Researcher: Here are the two chains, both numbered straight through from the first residue shown. The target, a bacterial PRC-barrel domain-containing protein: MRISDLREKEVINCRDCKRLGYVCDIEFDICTGCITHIIVPGPCKIFGILGRDQEYVISCCHIKQIGPDIILVDVDAEKCLVKCE
The starting binder, a nanobody: QVQLVESGGGLVQPGGSLRLSCAASGSIFRTYSNGWYRQAPGKQRELVAHIFSDGEAGYADSVKGRFTISRDNAKNTVYLQMNSLKPEDTAVYYCNEMQELYGYGGNLGYEGKASWGQGTQVTVSS

The two are predicted to dock like this:
Amino acid sequence: MRISDLREKEVINCRDCKRLGYVCDIEFDICTGCITHIIVPGPCKIFGILGRDQEYVISCCHIKQIGPDIILVDVDAEKCLVKCE
Amino acid sequence: QVQLVESGGGLVQPGGSLRLSCAASGSIFRTYSNGWYRQAPGKQRELVAHIFSDGEAGYADSVKGRFTISRDNAKNTVYLQMNSLKPEDTAVYYCNEMQELYGYGGNLGYEGKASWGQGTQVTVSS
């Protein structure tokens, strides 16, 4: 699987069955080569205007399944929201 | 290859109940989780309930308190008990089965197997 394949998968939170969106980035540990988090764009704060305001940073420990079209996670989505740098 | 067969759909009046069943056959199942999705005309398919192999379950807010997902491992069958049905619950309901990631950290390069049923129609109308 390539990283670009992850961007085609919709992230769904099993806890509340909400769609979080599609993967846009990852975090990894360069020393181990292990992916540590997936990044999903957060909700737009300004009405209809795209801003890099917040994103979901989801630890791989909370990824339950990676299917062909769906990634299932089990998180408290509000606690995963991080302000973009 | 796993085959999933949904049953139990039908026409029901508002406030009524239905119990959907999803039977797996030809199974090589060990650690899989199950979900019930629904798709109404012109809408995206949405997850309504999910159950892990250990029995932990999650629900969409729109069905919480009304729907209960359960699993009978001896019968290899997943159920969705739907109570207090509303017209907005009208949809084709699909069950699926997805392989759970093992171990800590799971390998993100690993795409697990998934299977979908053919769907069963639920119509809530007076």
């Amino acid at each position: 699987m390539r990283i670009s394949d992850l961007r085609e998968k919709e992230v769904i939170n099993c806890r509340d069955c909400k769609r979080l969106g599609y993967v846009c980035d990852i975090e990894f540990d360069i020393c181990t080569g292990c992916i540590t988090h997936i990044i999903v764009p957060g909700p737009c704060k300004i009405f209809g205007i795209l801003g890099r305001d917040q994103e979901y940073v989801i630890s791989c420990c909370h990824i339950k399944q990676i299917g062909p079209d769906i990634i299932l996670v089990d998180v408290d989505a509000e606690k995963c929201l991080v302000k973009c740098e | 290859q796993v085959q999933l067969v949904e049953s139990g759909g039908g026409l029901v009046q508002p406030g009524g109940s239905l119990r959907l069943s999803c039977a797996a056959s030809g199974s090589i199942f060990r650690t899989y989780s199950n979900g019930w999705y629904r798709q109404a005309p012109g809408k995206q398919r949405e997850l309504v309930a999910h159950i892990f192999s250990d029995g932990e379950a999650g629900y969409a807010d729109s069905v919480k308190g009304r729907f209960t997902i359960s699993r009978d491992n001896a019968k290899n069958t997943v159920y969705l008990q739907m109570n207090s049905l509303k017209p907005e619950d009208t949809a084709v309901y699909y069950c699926n089965e997805m392989q759970e990631l093992y171990g800590y950290g799971g390998n993100l390069g690993y795409e697990g197997k998934a299977s979908w049923g053919q769907g069963t129609q639920v119509t809530v109308s007076s």
What does the target offer at the site?

Modeller: It offers a mixed surface. I12, I63, I66, I70 and L72 are greasy, and C14, C17, C60 and C61 add small sulfur-bearing side chains. Around them lie charged residues: K9, R19 and K64 are positive, D16, D69 and D74 negative. Q65 is polar and sits in the middle. In the starting pose, the binder's third loop does much of the work: M98 lies against Q65 and L72, L108 reaches I63 and I66, and E111 forms a salt bridge with K9. S33 hydrogen-bonds to Q65, while Y37, L47 and W116 add framework contacts. Keep in mind that nobody has measured binding here: the poses and the effects alike are computed by a structure prediction model.

Researcher: The first candidate carries two mutations in the third loop, Q99F and E111D. Is it an improvement over the template?

Modeller: No, it's predicted to be a large step backward, so the template stays. In the template, Q99 only skims Q65, while E111 bridges to K9 and lies against G67 and P68. The model can't settle on a pose for the variant, so its new contacts can't be read. Aspartate keeps the charge but is shorter, which may cost reach towards K9. Phenylalanine arrived at the same time, though, so the blame can't be assigned.

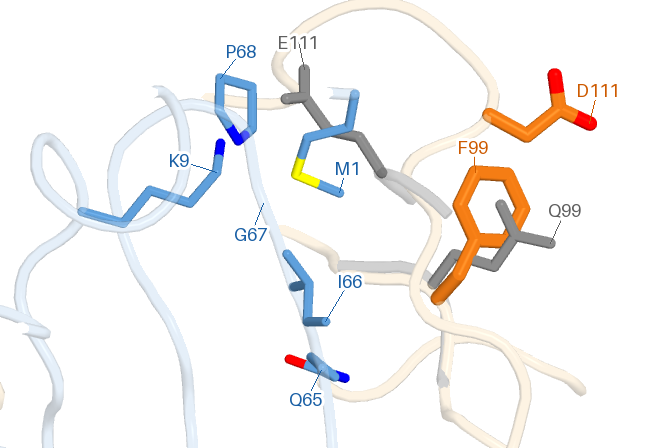
Q99F and E111D, with the old side chains gray, the new ones orange and target residues including K9, Q65, G67 and P68 blue; the variant is laid onto the earlier design's pose. Each close-up shows one of several predicted models, with close polar atoms joined by dashes; the description keeps to bonds found in a majority of the models.

Researcher: Next is L101Q, also in the third loop. Does it weaken the interaction?

Modeller: No, the interaction is predicted to tighten, and L101Q joins the template. That's surprising from the contacts alone. L101 touches I63 and shares a backbone-to-backbone hydrogen bond with K64; Q101 holds no steady target contact, and A60 lets go of C17. One possible reason is that polar glutamine is more comfortable than leucine in a spot left facing water.

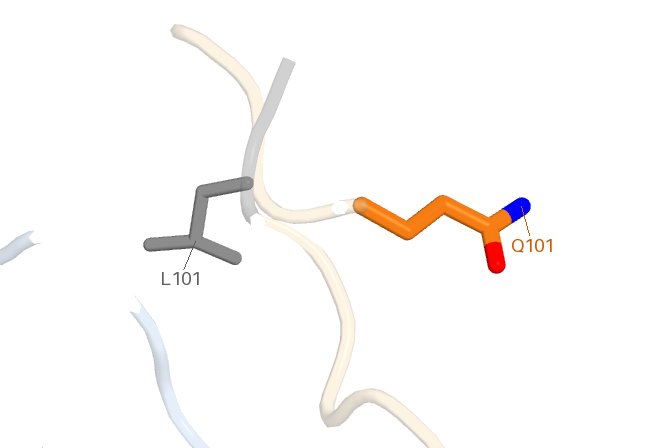
L101Q, with the old binder laid onto the new pose; no target residue is close enough to be drawn.

Researcher: Now E100G, right beside it. Can it be regarded as beneficial?

Modeller: Yes, it is predicted to be beneficial, and the template now carries E100G as well as L101Q. E100 hydrogen-bonds to Q65; G100 merely grazes that residue, and H50 loses its contact with C14. So the listed contacts shrink and don't explain the gain. Glycine does remove a charge and frees the loop to bend, which may let it settle better.

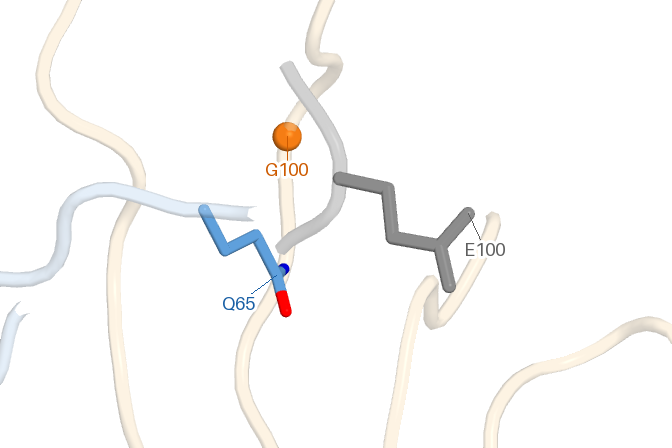
E100G beside the target's Q65.

Researcher: M98D swaps a greasy side chain for an acidic one. Does this candidate retain less affinity than the template?

Modeller: Yes, far less by prediction, so M98 stays. Methionine rests on Q65 and L72, and its backbone hydrogen-bonds to Q65. With aspartate, no pose is predicted with any confidence. The likely reason is polarity: a charged side chain is a poor partner for greasy L72.

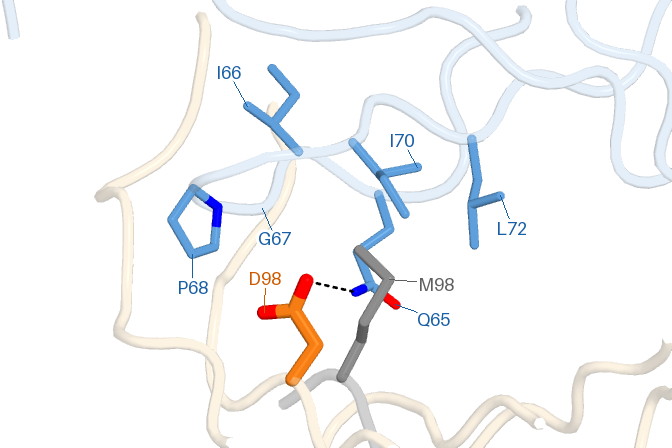
M98D, with target residues including Q65, I70 and L72.

Researcher: The next candidate pairs L108V with A114V. Could that give a tighter hold?

Modeller: No, the hold is predicted to stay similar, and the template is unchanged. L108 spans I35, C60, I63 and I66, whereas V108 keeps only I66. V114 stays against P68 as alanine did, and W116 loses I70. Valine is smaller than leucine but still greasy, which may be why the trimmed contact at 108 costs so little. With two mutations together, one could also be masking the other.

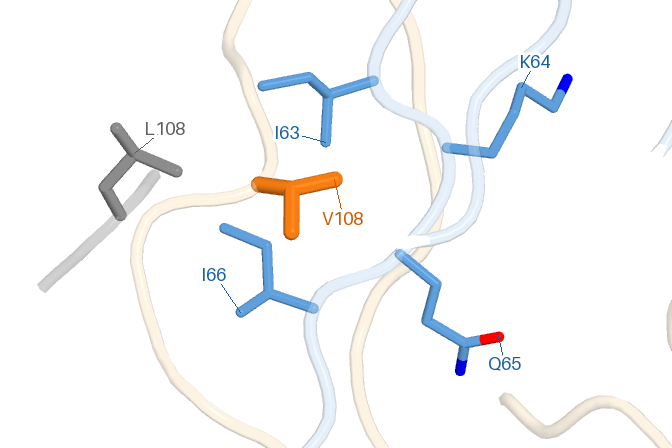
L108V, with the old binder laid onto the new pose, near the target's I63, K64, Q65 and I66.

Researcher: Could I trouble you to assess S33F, in the first loop? Does it make a better or a worse binder?

Modeller: A much worse binder, according to the prediction, so S33 is kept. Serine is small and hydrogen-bonds to Q65. Phenylalanine can't make that side-chain bond and is far bulkier, and the model no longer finds a pose it trusts. Lost polarity and added size both look like plausible causes.

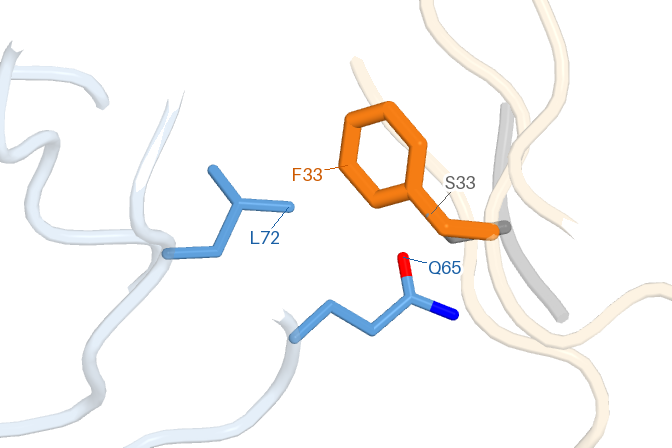
S33F, with the target's Q65 and L72.

Researcher: G58D is in the second loop. Is that variant an improvement?

Modeller: No, it's a big step backward in the predictions, and G58 remains for now. Glycine there lies close to C14, R15 and C17 without pressing on them. Once aspartate replaces it, the predicted complex becomes unreliable. The new negative charge may be unwelcome with D16 close by, though R15 is also near, so that reading is tentative.

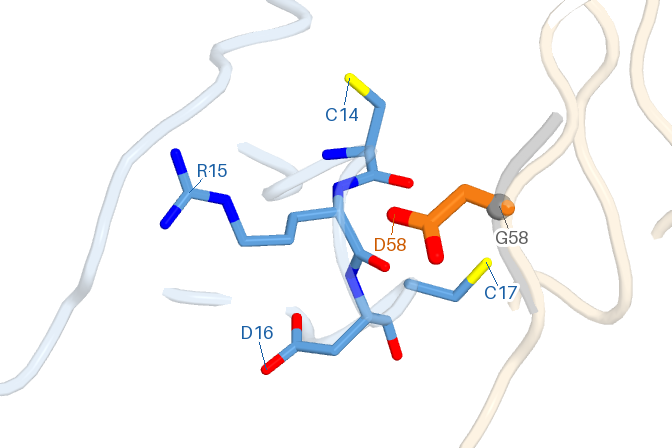
G58D, laid onto the earlier design's pose, near the target's C14, R15, D16 and C17.

Researcher: Then G106H together with A114L. Do they weaken the interaction?

Modeller: No, the interaction is essentially unaffected in the model, and neither is carried forward. G106 gives up a backbone-to-backbone hydrogen bond with C60, and H106 only brushes C34 and C60. L114 still covers P68. Elsewhere M98 gains G67, while Y37 and W116 both lose I70 and L108 loses I63. More is lost than gained on paper, so the contacts don't account for the level result.

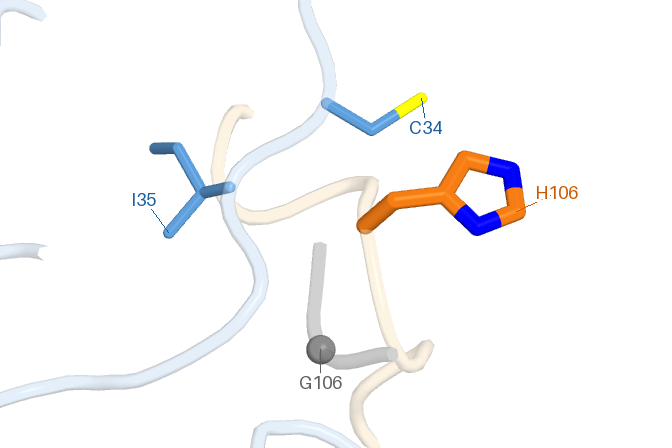
G106H, with the old binder laid onto the new pose, near the target's C34 and I35.

Researcher: Another pair: Y59H and G106Y. Beneficial?

Modeller: No, the pair is predicted to be inconsequential, and the template stands. H59 sits where Y59 did, loosely near R15, D16 and C17. Y106 has no lasting target contact, so the backbone bond to C60 goes again. F52 gains L72, but Y102 loses K64 and the binder's D61 ends up near D16, like charge facing like. Small gains and losses may simply cancel.

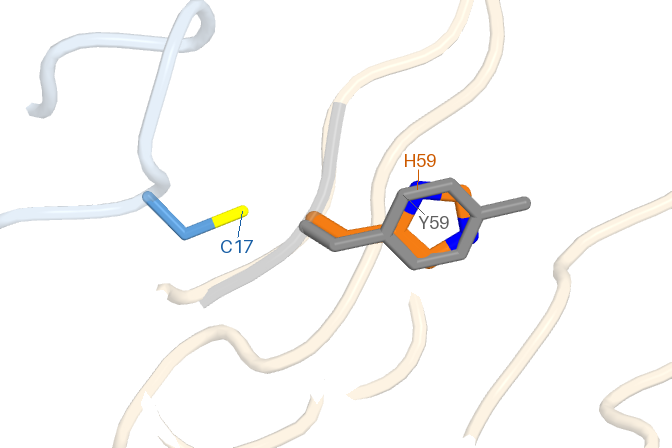
Y59H beside the target's C17.

Researcher: G112R puts a long, positive side chain late in the third loop. Does it retain less affinity?

Modeller: Yes, much less by prediction, so it is dropped. G112 pairs backbone to backbone with I66, and the model can't place the arginine version convincingly. Glycine has no side chain to accommodate; arginine's bulk probably doesn't fit so close to the target's strand.

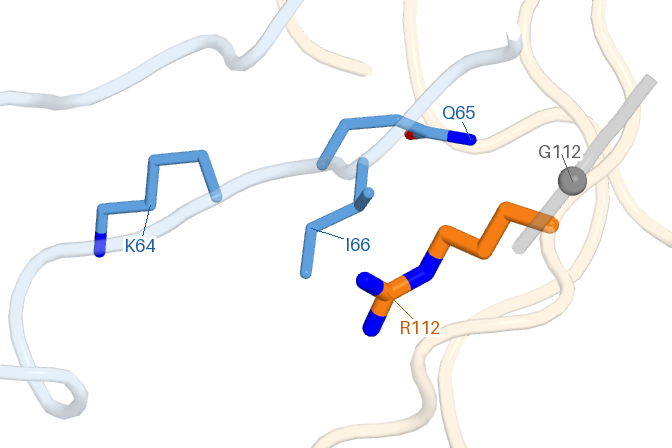
G112R near the target's K64, Q65 and I66.

Researcher: Could Y110V, two positions earlier, give a tighter hold?

Modeller: No, a similar hold is expected, and Y110 stays. Both tyrosine and valine come only loosely near I66. A side chain that does little at the interface can probably be trimmed without much effect.

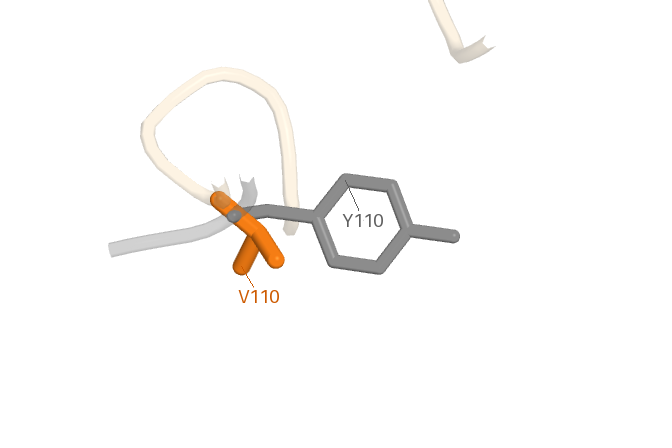
Y110V; no target residue is close enough to be drawn.

Researcher: Next, G58N comes with Y102E. Better or worse binder?

Modeller: A better binder, by prediction, and both mutations enter the template. N58 now rests against C14. E102 only skims K64 and Q65, where Y102 had lain on K64. Y37 also gains I12, F52 gains L72 and W116 hydrogen-bonds to D69, while L108 leaves C60. Asparagine is close to aspartate in size but neutral, so charge may be what separates this result from G58D. Still, Y102E came along, and the credit can't be divided.

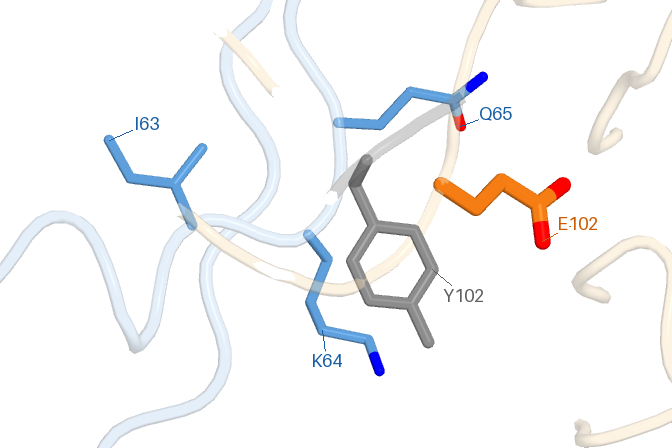
Y102E near the target's I63, K64 and Q65.

Researcher: G112R again, now on this new template. Is it an improvement?

Modeller: No, it's again a large step backward in the predictions, and G112 stays. The backbone pairing with I66 is present in this template too, and once more the arginine variant yields no dependable pose. The changed surroundings don't make room for it, which fits the idea that bulk is the problem.

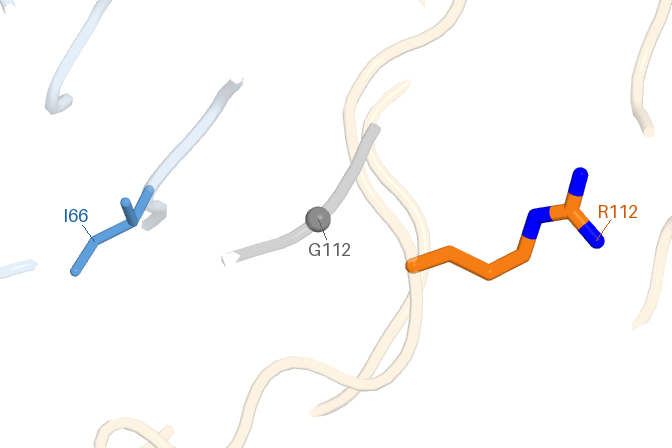
G112R on the newer template, beside the target's I66.

Researcher: What about G109H? Does it weaken the interaction?

Modeller: Yes, it is predicted to weaken it, though without the collapse seen for G112R, and the template keeps G109. Neither glycine nor histidine touches the target steadily. L108 gains C60 and F52 loses L72. Histidine's bulk may disturb the loop's shape, but that is a guess from size alone.

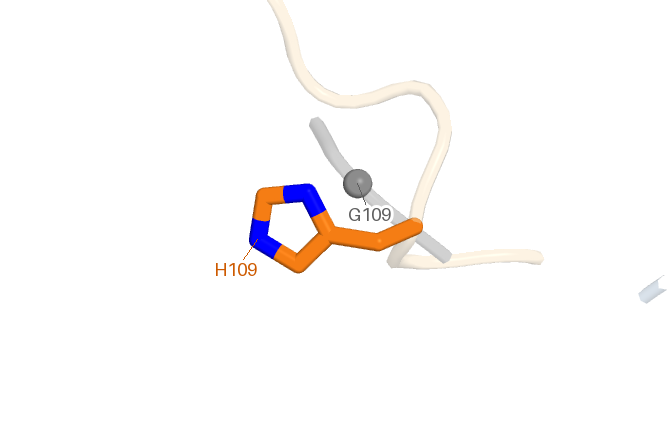
G109H; no target residue is close enough to be drawn.

Researcher: G103D places an acid near K64. Is it beneficial?

Modeller: No, it's inconsequential in the predictions, and it isn't adopted. D103 keeps the backbone pairing with K64 and adds a salt bridge to it. L108 gains C60 and F52 loses L72, the same exchange as with G109H, so that exchange can't by itself explain the earlier drop. A salt bridge may bring little net gain because both charges must give up water to form it.

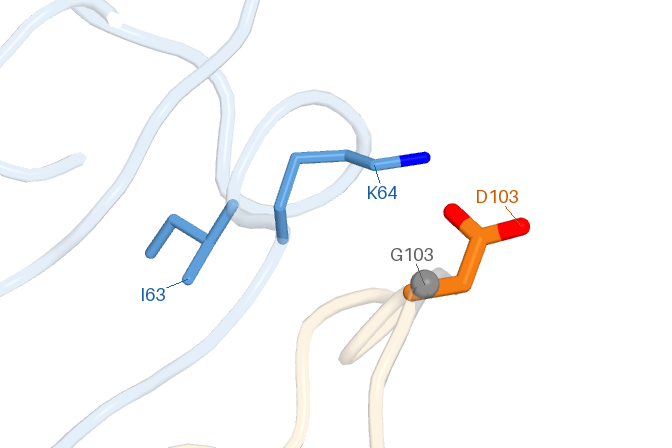
G103D, with the target's I63 and K64.

Researcher: Then R30S with A114S. Does that candidate retain less affinity?

Modeller: No, it is predicted to retain about the same, and the template is unchanged. Position 30 has no steady target contact with either residue. S114 still lies on P68 and adds a hydrogen bond to D69, and L108 gains C60. Any benefit from the extra polar contact appears too small to show, or is offset by the other change.

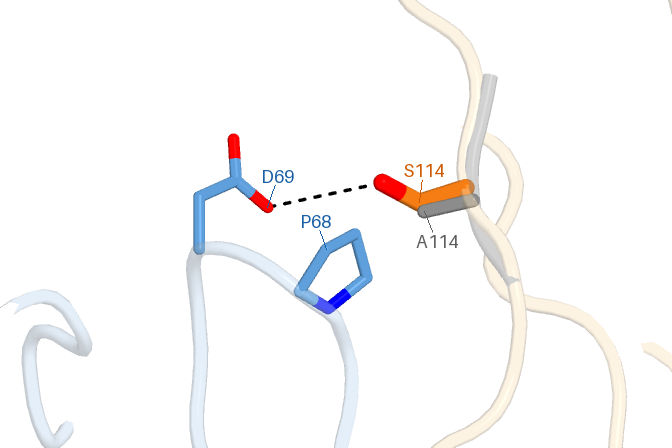
A114S, with the target's P68 and D69.

Researcher: Last, Y104P. Could it give a tighter hold?

Modeller: No, the modelled hold stays similar, so Y104 remains. Tyrosine has no steady target contact there, while proline gains one with C61. One small added contact at the edge of the loop is probably not enough to matter.

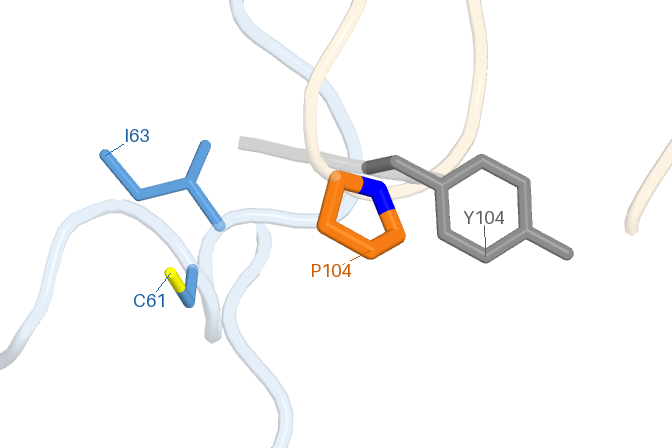
Y104P, with the target's C61 and I63.

Researcher: So which design is the overall best?

Modeller: The one combining L101Q, E100G, G58N and Y102E. It is predicted to be far better than the start, with moderate confidence in its interface: QVQLVESGGGLVQPGGSLRLSCAASGSIFRTYSNGWYRQAPGKQRELVAHIFSDGEANYADSVKGRFTISRDNAKNTVYLQMNSLKPEDTAVYYCNEMQGQEGYGGNLGYEGKASWGQGTQVTVSS

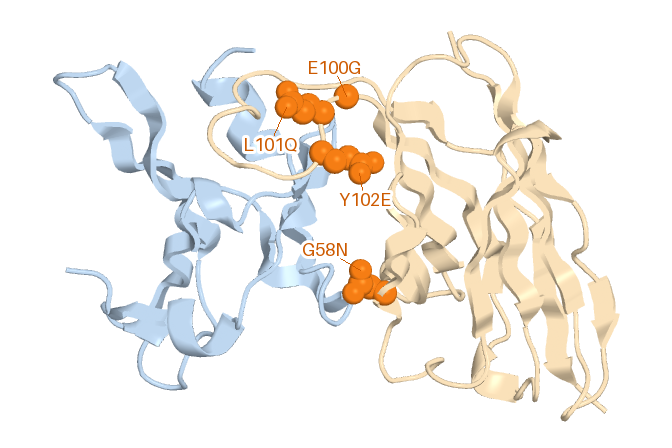
The whole final complex, target pale blue and binder pale orange, with the side chains that differ from the start as orange spheres.

Researcher: What does this target want from a binder?

Modeller: The predictions favor a greasy side chain at 98, against Q65, I70 and L72; an acid there fares badly. They favor a small polar residue at 33, beside Q65, and glycine at 112, where the backbone pairs with I66 and arginine fails twice. At 58, neutral asparagine looks suitable and aspartate doesn't, though asparagine was only seen alongside Y102E. Glutamate at 111 is worth keeping for its salt bridge with K9, but its replacement was only tried together with Q99F.

In the third loop, glycine at 100 and glutamine at 101 are favored even though they touch the target less, so contact counting is a poor guide. Position 114 accepts valine, leucine or serine in paired changes, and 103, 104 and 110 tolerate the single swaps tried. Y37, L47, F52 and W116 supply greasy or aromatic contacts, but they were never varied, so their importance is inferred from the pose. Above all, avoid bulk at 33 and 112, and negative charge at 58 and 98.